Interviewer: What is the target?

Designer: A Roadblock/LAMTOR2 domain-containing protein from Flavobacteriaceae. The binder is an antibody Fv.

Interviewer: The target sequence is MQLFFKQFGEDLKKNIPGFIAVTITEVRTGIVYYSQSEDPNYDSELSSSFCVEIVRAKMNSIIATNLKYQKIDTIIINLTSQIHLIDVSDNGKYFIYLTLNDNKNFNLGITKLRLNRYKQEIKLVQQKKK

The starting design is VH: QVQLQQSRAELARPGASVKMSCKASGYFENDQKIQWVKQRPGQALEWIGYIDLEQGYTKNNQKFKDKATLTADKSSSTAYMQLSSLTSDDSAVYYCARRNLGTMYWGQGTTLTVSS VL: DIVLTQSPAILSVTPGDSVSLSCRASQSVYRFLHWYQQRSHESPRLLITYKDTRASGIPSRFSGNGSGTDFTLNINSVETEDFGMYFCQQRFKPPYTFGGGTKLEIK

The predicted pose of the binder on its target:
């Protein structure tokens, strides 16, 4: 039984201090393939679609400035009371967008390790072709 | 295999209420929201609102807040829209719609005719 | 509410012509602009999502472009099945309003 998205969302909700929401979004289309939020009034789909513009702009910047062999790993946006983390897949096709309340227990390294486990297991294209 | 099946056409009198349904069949993984849209003959589409089938949350166009009530039955994957205090302006085709994997599925529409 | 103004209201063409349909928003909707086709007596059909992404199953003769307030739906080499109504919708800010439509008809 494969419920990768459910396991992914529940694990992040349980284990990331201050968790608000997570999405998985395709860079090329802006299509949100998965979304989970603790706040029913938070429009994570809208927010993630704006993040597509940020990711694309930086990818274009890397190309335009001739940064050979460089690709986006993580983008961190610190709001006044929240931390937004955009973790781009190795092939650049999708990104995980994680939103959390700012808190002293947040550890970027641990968070990235946890996300990295799921990035290797996500089969977005195959699961969506049905 | 993915389908939205809407209830049959309705004929009603002014002042009455009607409740129409939209049953989702097939698998929808990434979007649980059922949109409702109104279209009067020869006119543009109007967004009424949506309901989340899993969580029951709604978002309503304020124009319709006293006209349309959105509910859902999670176990049957069915969304409902009740239109109250009917007038001739409510005569229209009502569609339900749901996004899935880079496309959008639409019900066949439910025609409501309000006549005296 | 965000107003979407479509032009022209009616576009008469011969099969094989290439056409462009306009949708203008009263304020920026960024990339959150979607295009629908509605043939006579049918439900709407999503053509283009997020201004320029074709929905699944949509022929490559359909394309979209624009940004902010000005958006265009292009149909290269109109086919007989393309005649009907075309609507734009913004999904940036509720209520998610639609344009008034453009009727594409045979000349």
């Amino acid at each position: 039984m494969q419920l990768f998205f459910k396991q992914f969302g529940e694990d992040l909700k349980k284990n990331i201090p201050g968790f608000i929401a997570v999405t998985i979004t395709e860079v090329r289309t802006g299509i949100v393939y998965y979304s989970q939020s603790e706040d029913p009034n938070y429009d994570s789909e809208l927010s993630s679609s704006f993040c597509v513009e940020i990711v694309r702009a930086k990818m274009n910047s890397i190309i335009a400035t001739n940064l050979k062999y460089q690709k986006i790993d993580t983008i961190i946006i610190n709001l006044t009371s929240q931390i937004h983390l955009i973790d781009v897949s190795d092939n650049g096709k999708y990104f995980i967008y994680l939103t959390l309340n700012d808190n002293k227990n947040f550890n970027l390294g641990i968070t990235k390790l946890r996300l990295n486990r799921y990035k290797q297991e996500i089969k977005l294209v195959q699961q969506k072709k049905k | 295999q993915v389908q939205l099946q809407q209830s049959r056409a309705e004929l009603a009198r002014p002042g009455a209420s009607v409740k129409m349904s939209c049953k989702a069949s097939g698998y929808f993984e990434n979007d649980q929201k059922i949109q409702w849209v109104k279209q009067r003959p020869g006119q543009a589409l109007e967004w009424i609102g949506y309901i989340d089938l899993e969580q029951g949350y709604t978002k309503n166009n304020q124009k319709f807040k006293d006209k349309a009530t959105l509910t859902a039955d999670k176990s049957s994957s069915t969304a409902y829209m009740q239109l109250s205090s009917l007038t001739s302006d409510d005569s229209a085709v009502y569609y339900c719609a749901r996004r899935n994997l880079g496309t959008m599925y639409w019900g066949q529409g439910t025609t409501l005719t309000v006549s005296s | 509410d965000i107003v979407l103004t479509q032009s022209p209201a009616i576009l008469s063409v011969t099969p094989g012509d290439s056409v462009s349909l306009s949708c203008r928003a009263s304020q920026s909707v960024y990339r959150f602009l979607h295009w629908y086709q509605q043939r006579s007596h049918e439900s709407p059909r999503l053509l283009i999502t997020y201004k320029d992404t074709r929905a699944s199953g949509i022929p490559s003769r359909f394309s979209g472009n624009g940004s902010g307030t000005d958006f265009t739906l292009n149909i290269n080499s109109v086919e007989t099945e393309d005649f009907g109504m075309y609507f734009c919708q913004q999904r940036f800010k509720p209520p998610y309003t639609f344009g008034g439509g453009t009727k594409l008809e045979i000349k």

Where is the site?

Designer: It spans the strand and loops from T29 to D43, the helix from S44 to R56, and Q2 and F5 near the N-terminus. Target residues go unprefixed, while H: and L: mark the antibody's heavy and light chains, each numbered sequentially. Every structure and binding effect here comes from a model's predictions rather than from measurement.

Interviewer: True or false: H:N30A+L:T53V strengthens binding.

Designer: True, predicted binding improves, making this the incumbent. In CDR-H1, asparagine hydrogen-bonds to the V32 backbone and rests on Y33, whereas alanine only grazes V32 and Y34. In CDR-L2, valine keeps threonine's contact with T29. Both mutations remove polar groups, which may make burial easier, but neither is tested alone.

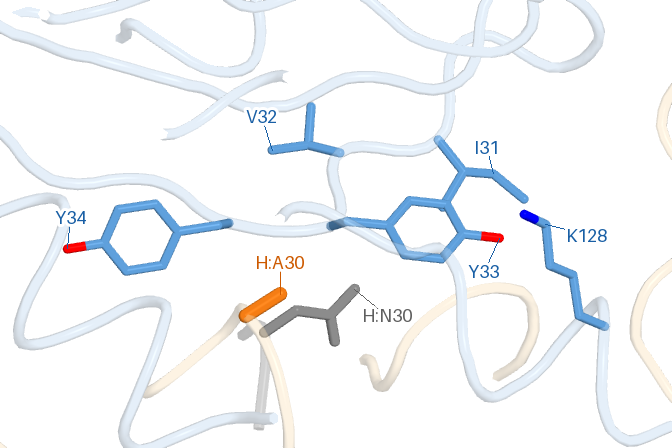
H:N30A near V32, Y33 and Y34, with the old side chain gray, the new one orange and target residues blue. The close-ups each come from a single predicted structure, whose polar contacts are dashed; the text counts only contacts that most of the models share.

Interviewer: I'm worried H:E29S+H:Q55F might wreck binding. Should I be?

Designer: No, the model expects it to enhance binding, and both mutations carry forward. Glutamate hardly reaches Q2, while serine nestles against F5 and Y34 and hydrogen-bonds to the Y33 backbone. In CDR-H2, glutamine has no lasting partner, but phenylalanine lies on P40, a natural surface for an aromatic ring. H:Y57 also gains a hydrogen bond to N41.

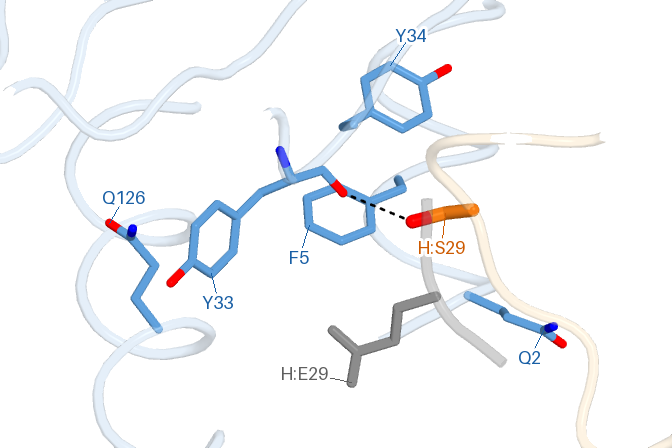
H:E29S beside Q2, F5, Y33 and Y34.

Interviewer: Does H:L101G improve binding, or is it a liability?

Designer: It improves predicted binding and joins the incumbent. This CDR-H3 leucine leans on Y33; glycine merely skims I31, V32 and Y33. H:F55 gains contact with D39, though H:R99 loses its packing against E45. Perhaps removing the branched side chain lets the antibody settle better.

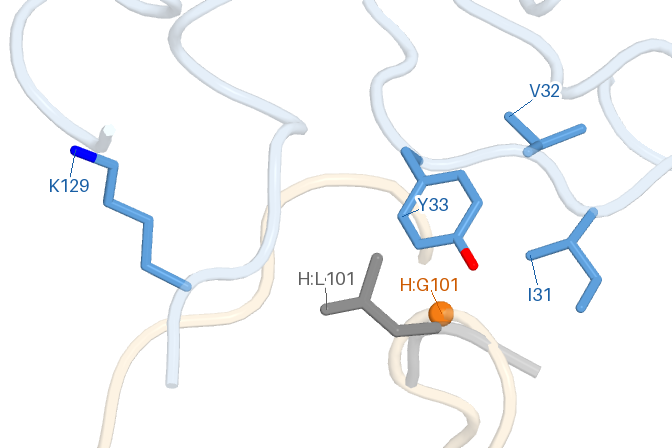
H:L101G near I31, V32 and Y33.

Interviewer: True or false: H:G102M strengthens binding.

Designer: False, predicted binding gets weaker, so the incumbent stands. Methionine presses against I31, which glycine only brushes. That extra contact doesn't explain the decline; the loop may need glycine's flexibility or small size here.

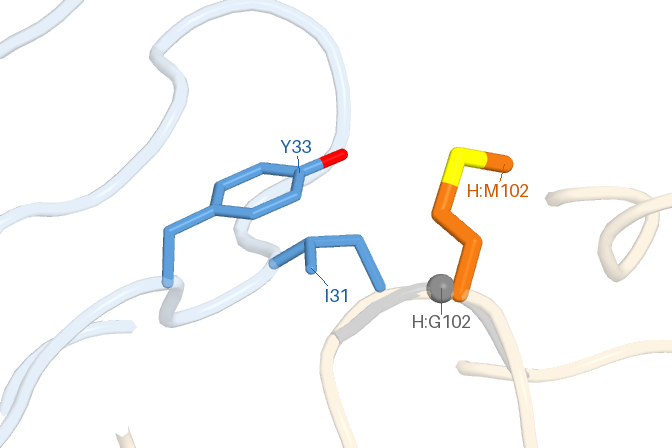
H:G102M beside I31 and Y33.

Interviewer: Should I worry that H:A30F+L:R31N might wreck binding?

Designer: Yes, binding is predicted to worsen sharply. In the incumbent, alanine sits snugly on V32, Y33 and Y34. Phenylalanine leaves V32 and reaches Q2 and F5, while H:S29 loses its hydrogen bonds to the Y33 and S35 backbones and H:F55 loses E38. In CDR-L1, asparagine trades arginine's hydrogen bonds with S49 and the T29 backbone for one with E53. The ring plausibly pries CDR-H1 off the strand, though either mutation could be responsible.

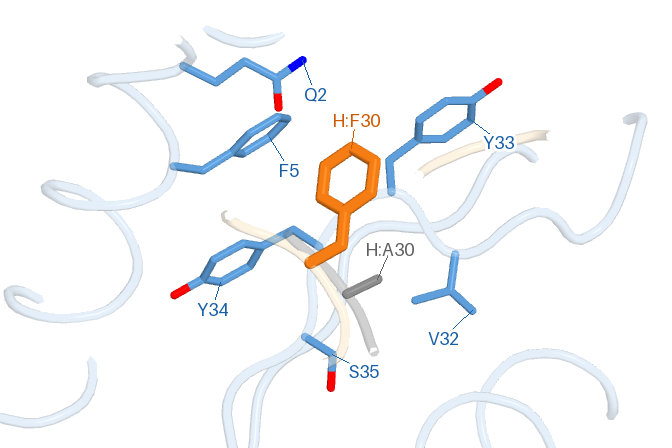
H:A30F among Q2, F5 and the stretch from V32 to S35.

Interviewer: Is L:F32W+L:Y96F an improvement or a liability?

Designer: A large predicted liability. Tryptophan covers the same helix residues as phenylalanine: L46, S49 and F50. Removing the hydroxyl from L:Y96 in CDR-L3 ends its faint contact with D43. L:R31 gains a salt bridge to E53, but H:F55 slips off E38 and D39. Extra bulk against the helix may shift the antibody, or the hydroxyl may matter.

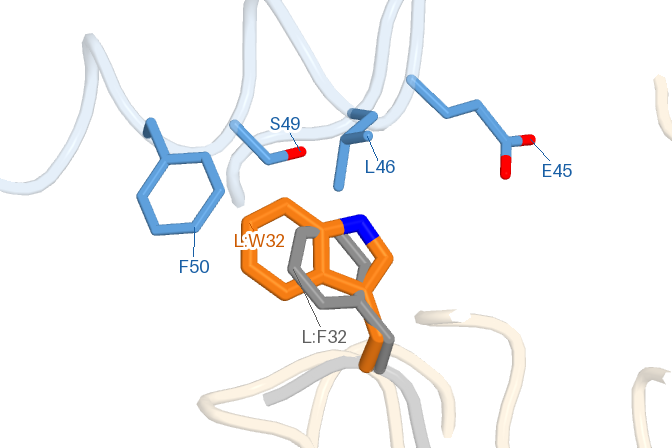
L:F32W against E45, L46, S49 and F50.

Interviewer: True or false: H:Y57V+H:R99K strengthens binding.

Designer: False, predicted binding is essentially unchanged, and the incumbent stays. Valine gives up tyrosine's hydrogen bond and packing with N41, only glancing off P40 and N41. Lysine preserves arginine's salt bridge to E45, and L:R31 gains one to E53. Both mutations may be tolerated, or their effects may cancel.

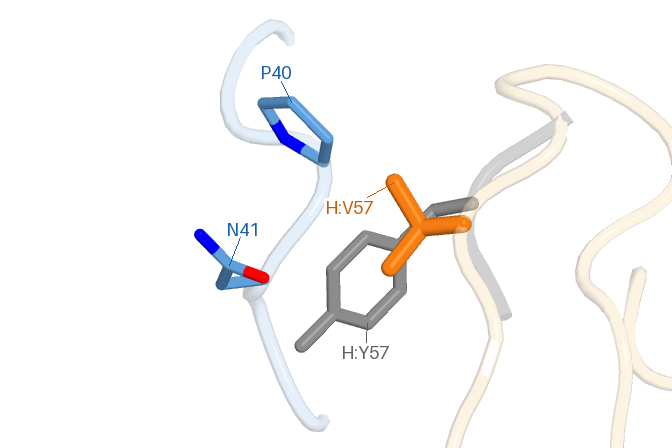
H:Y57V near P40 and N41.

Interviewer: I'm worried about H:S29R+L:R31L. Should I be?

Designer: Yes, predicted binding is far worse, and the model cannot place this candidate reliably. Serine fits closely against F5 and the target's strand, where arginine may be too long. Leucine cannot make the side-chain hydrogen bonds that L:R31 offers T29 and S49. Without a trustworthy structure, both explanations remain guesses.

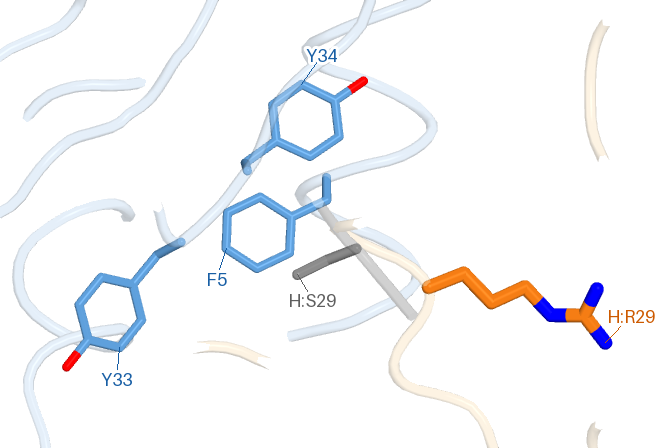
H:S29R with F5, Y33 and Y34.

Interviewer: Does L:R91G improve binding, or is it a liability?

Designer: It's a severe liability in the prediction. This CDR-L3 arginine is only just in touch with E45, and glycine grazes L46 instead. Yet the heavy chain suffers too: H:A30 loses V32, and H:F55 loses E38 and D39. The direct contact seems too slight to explain that, so arginine may support the loop arrangement or supply useful charge near E45.

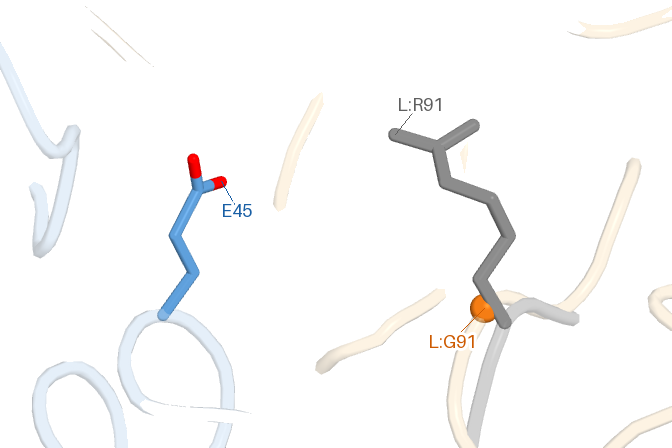
L:R91G near E45.

Interviewer: True or false: H:G102Y+L:R31W strengthens binding.

Designer: False, predicted binding gets much weaker, with no dependable binding orientation. Tyrosine adds bulk beside I31, where methionine is already unfavorable. Tryptophan replaces a flexible, charged hydrogen-bond donor near T29 and S49 with a rigid ring. Crowding at either position is plausible.

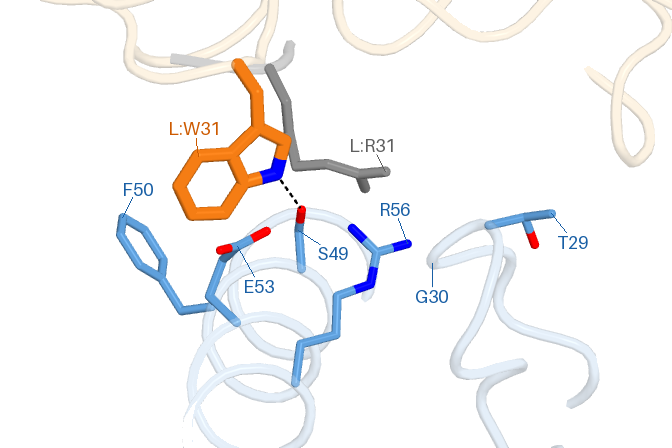
L:R31W with T29, S49, F50, E53 and R56.

Interviewer: Might H:R99Q+L:R91Y wreck binding?

Designer: Yes, binding is expected to deteriorate badly, and the complex's arrangement becomes uncertain. Both arginines lie by E45, with H:R99 forming a salt bridge that neutral glutamine cannot. Since the lysine candidate holds up, lost positive charge is a reasonable suspect, although replacing L:R91 could be enough by itself.

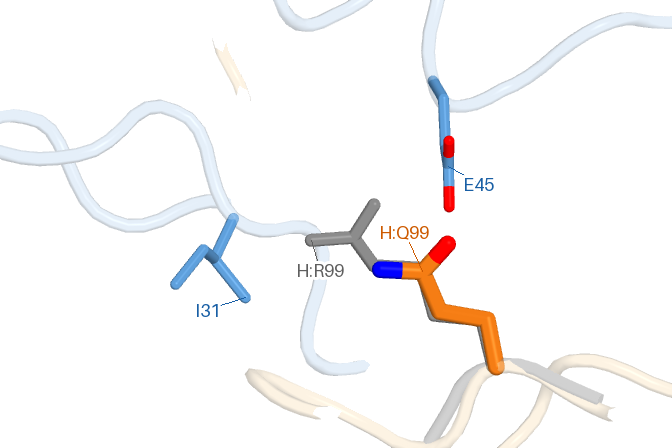
H:R99Q near I31 and E45, with the candidate overlaid on the incumbent's pose.

Interviewer: Does H:G101M improve binding, or is it a liability?

Designer: Neither; it's predicted to be about neutral, so glycine stays. Methionine turns light contact with I31, V32 and Y33 into packing on M1 and Y33, and H:R99 rests against E45 again. Size alone therefore seems not to be leucine's problem here. An unbranched, flexible chain may fit more easily.

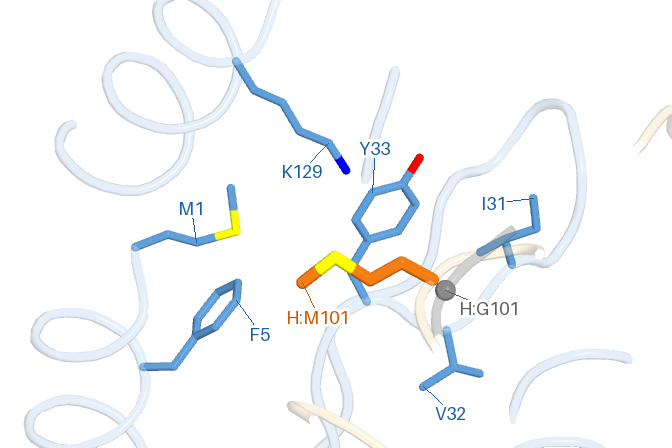
H:G101M near M1, I31, V32 and Y33.

Interviewer: True or false: H:Y57V+L:F32L strengthens binding.

Designer: True, predicted binding improves, giving a new incumbent. Valine exchanges tyrosine's N41 contacts for packing on P40. Leucine keeps L46 and S49, releases F50 and picks up E45. Next door, L:R31 packs against S49 and forms a salt bridge with E53, while H:F55 loses D39. The smaller leucine may seat the helix better, which fits the tryptophan candidate's decline, but neither mutation is isolated.

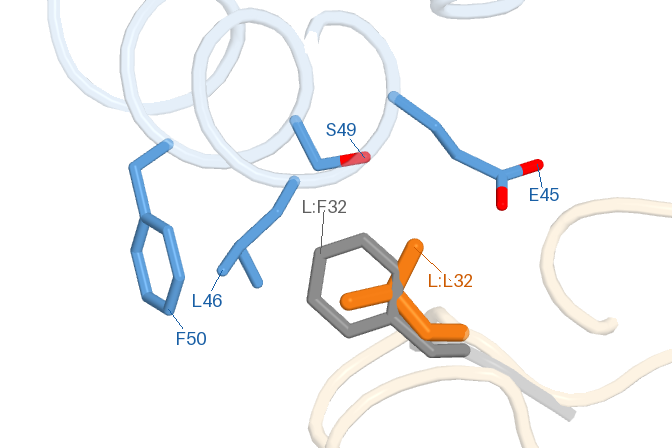
L:F32L against E45, L46, S49 and F50.

Interviewer: I'm worried H:Y27S+L:Y30Q might wreck binding. Should I be?

Designer: Yes, to a degree: predicted binding worsens, and the incumbent stays. H:Y27 in CDR-H1 covers Q2 and F5, while serine keeps no stable contact. In CDR-L1, glutamine still meets F50, but without tyrosine's broad ring. Lost aromatic packing at either position could account for it.

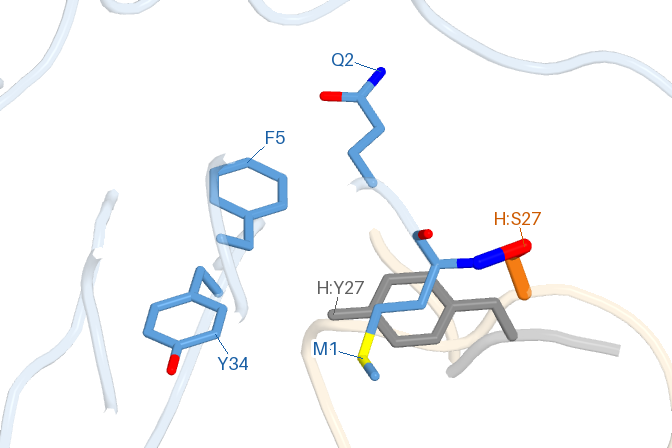
H:Y27S near M1, Q2, F5 and Y34.

Interviewer: Which design comes out best overall?

Designer: The one carrying H:E29S+H:N30A+H:Q55F+H:Y57V+H:L101G+L:F32L+L:T53V. Its predicted binding is far better than the start's, and the interface is modelled with confidence.

Its sequence is VH: QVQLQQSRAELARPGASVKMSCKASGYFSADQKIQWVKQRPGQALEWIGYIDLEFGVTKNNQKFKDKATLTADKSSSTAYMQLSSLTSDDSAVYYCARRNGGTMYWGQGTTLTVSS VL: DIVLTQSPAILSVTPGDSVSLSCRASQSVYRLLHWYQQRSHESPRLLITYKDVRASGIPSRFSGNGSGTDFTLNINSVETEDFGMYFCQQRFKPPYTFGGGTKLEIK

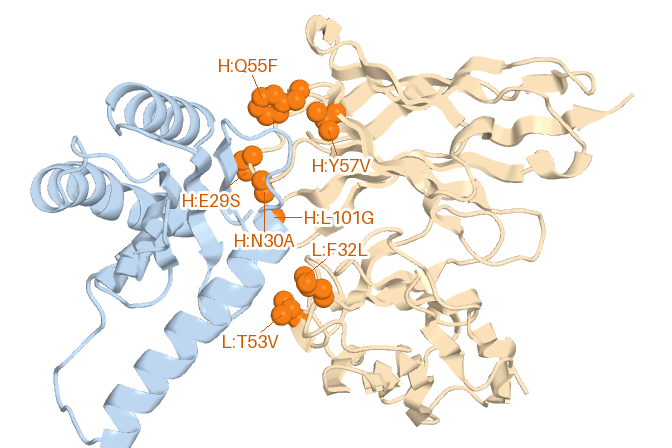
The whole final complex, with the target pale blue, the antibody pale orange and side chains that differ from the start as orange spheres.

Interviewer: What does this target want from a binder?

Designer: The predictions favor small residues along the strand: H:S29 bonding to the Y33 and S35 backbones, H:A30 against V32 and Y33, and glycine at H:102. H:101 accepts glycine or methionine. They favor rings or nonpolar side chains on the surrounding surfaces: H:Y27 on F5, H:F55 and H:V57 on P40, L:V53 on T29 and I31, L:L32 on L46, and L:Y30 and L:F92 on F50.

Polar partners complete the modelled interface. E45 forms salt bridges with H:R99 and L:R91 and a hydrogen bond with L:Y50. L:R31 pairs with E53 despite the like charge of nearby R56, L:Y96 bonds to D43, and H:K33 to the Y42 backbone.

The predictions argue most directly against enlarging H:G102 or stripping away L:R91. Paired mutations also caution against bulk at H:29, H:30 and L:32, replacing L:R31, and removing positive charge near E45.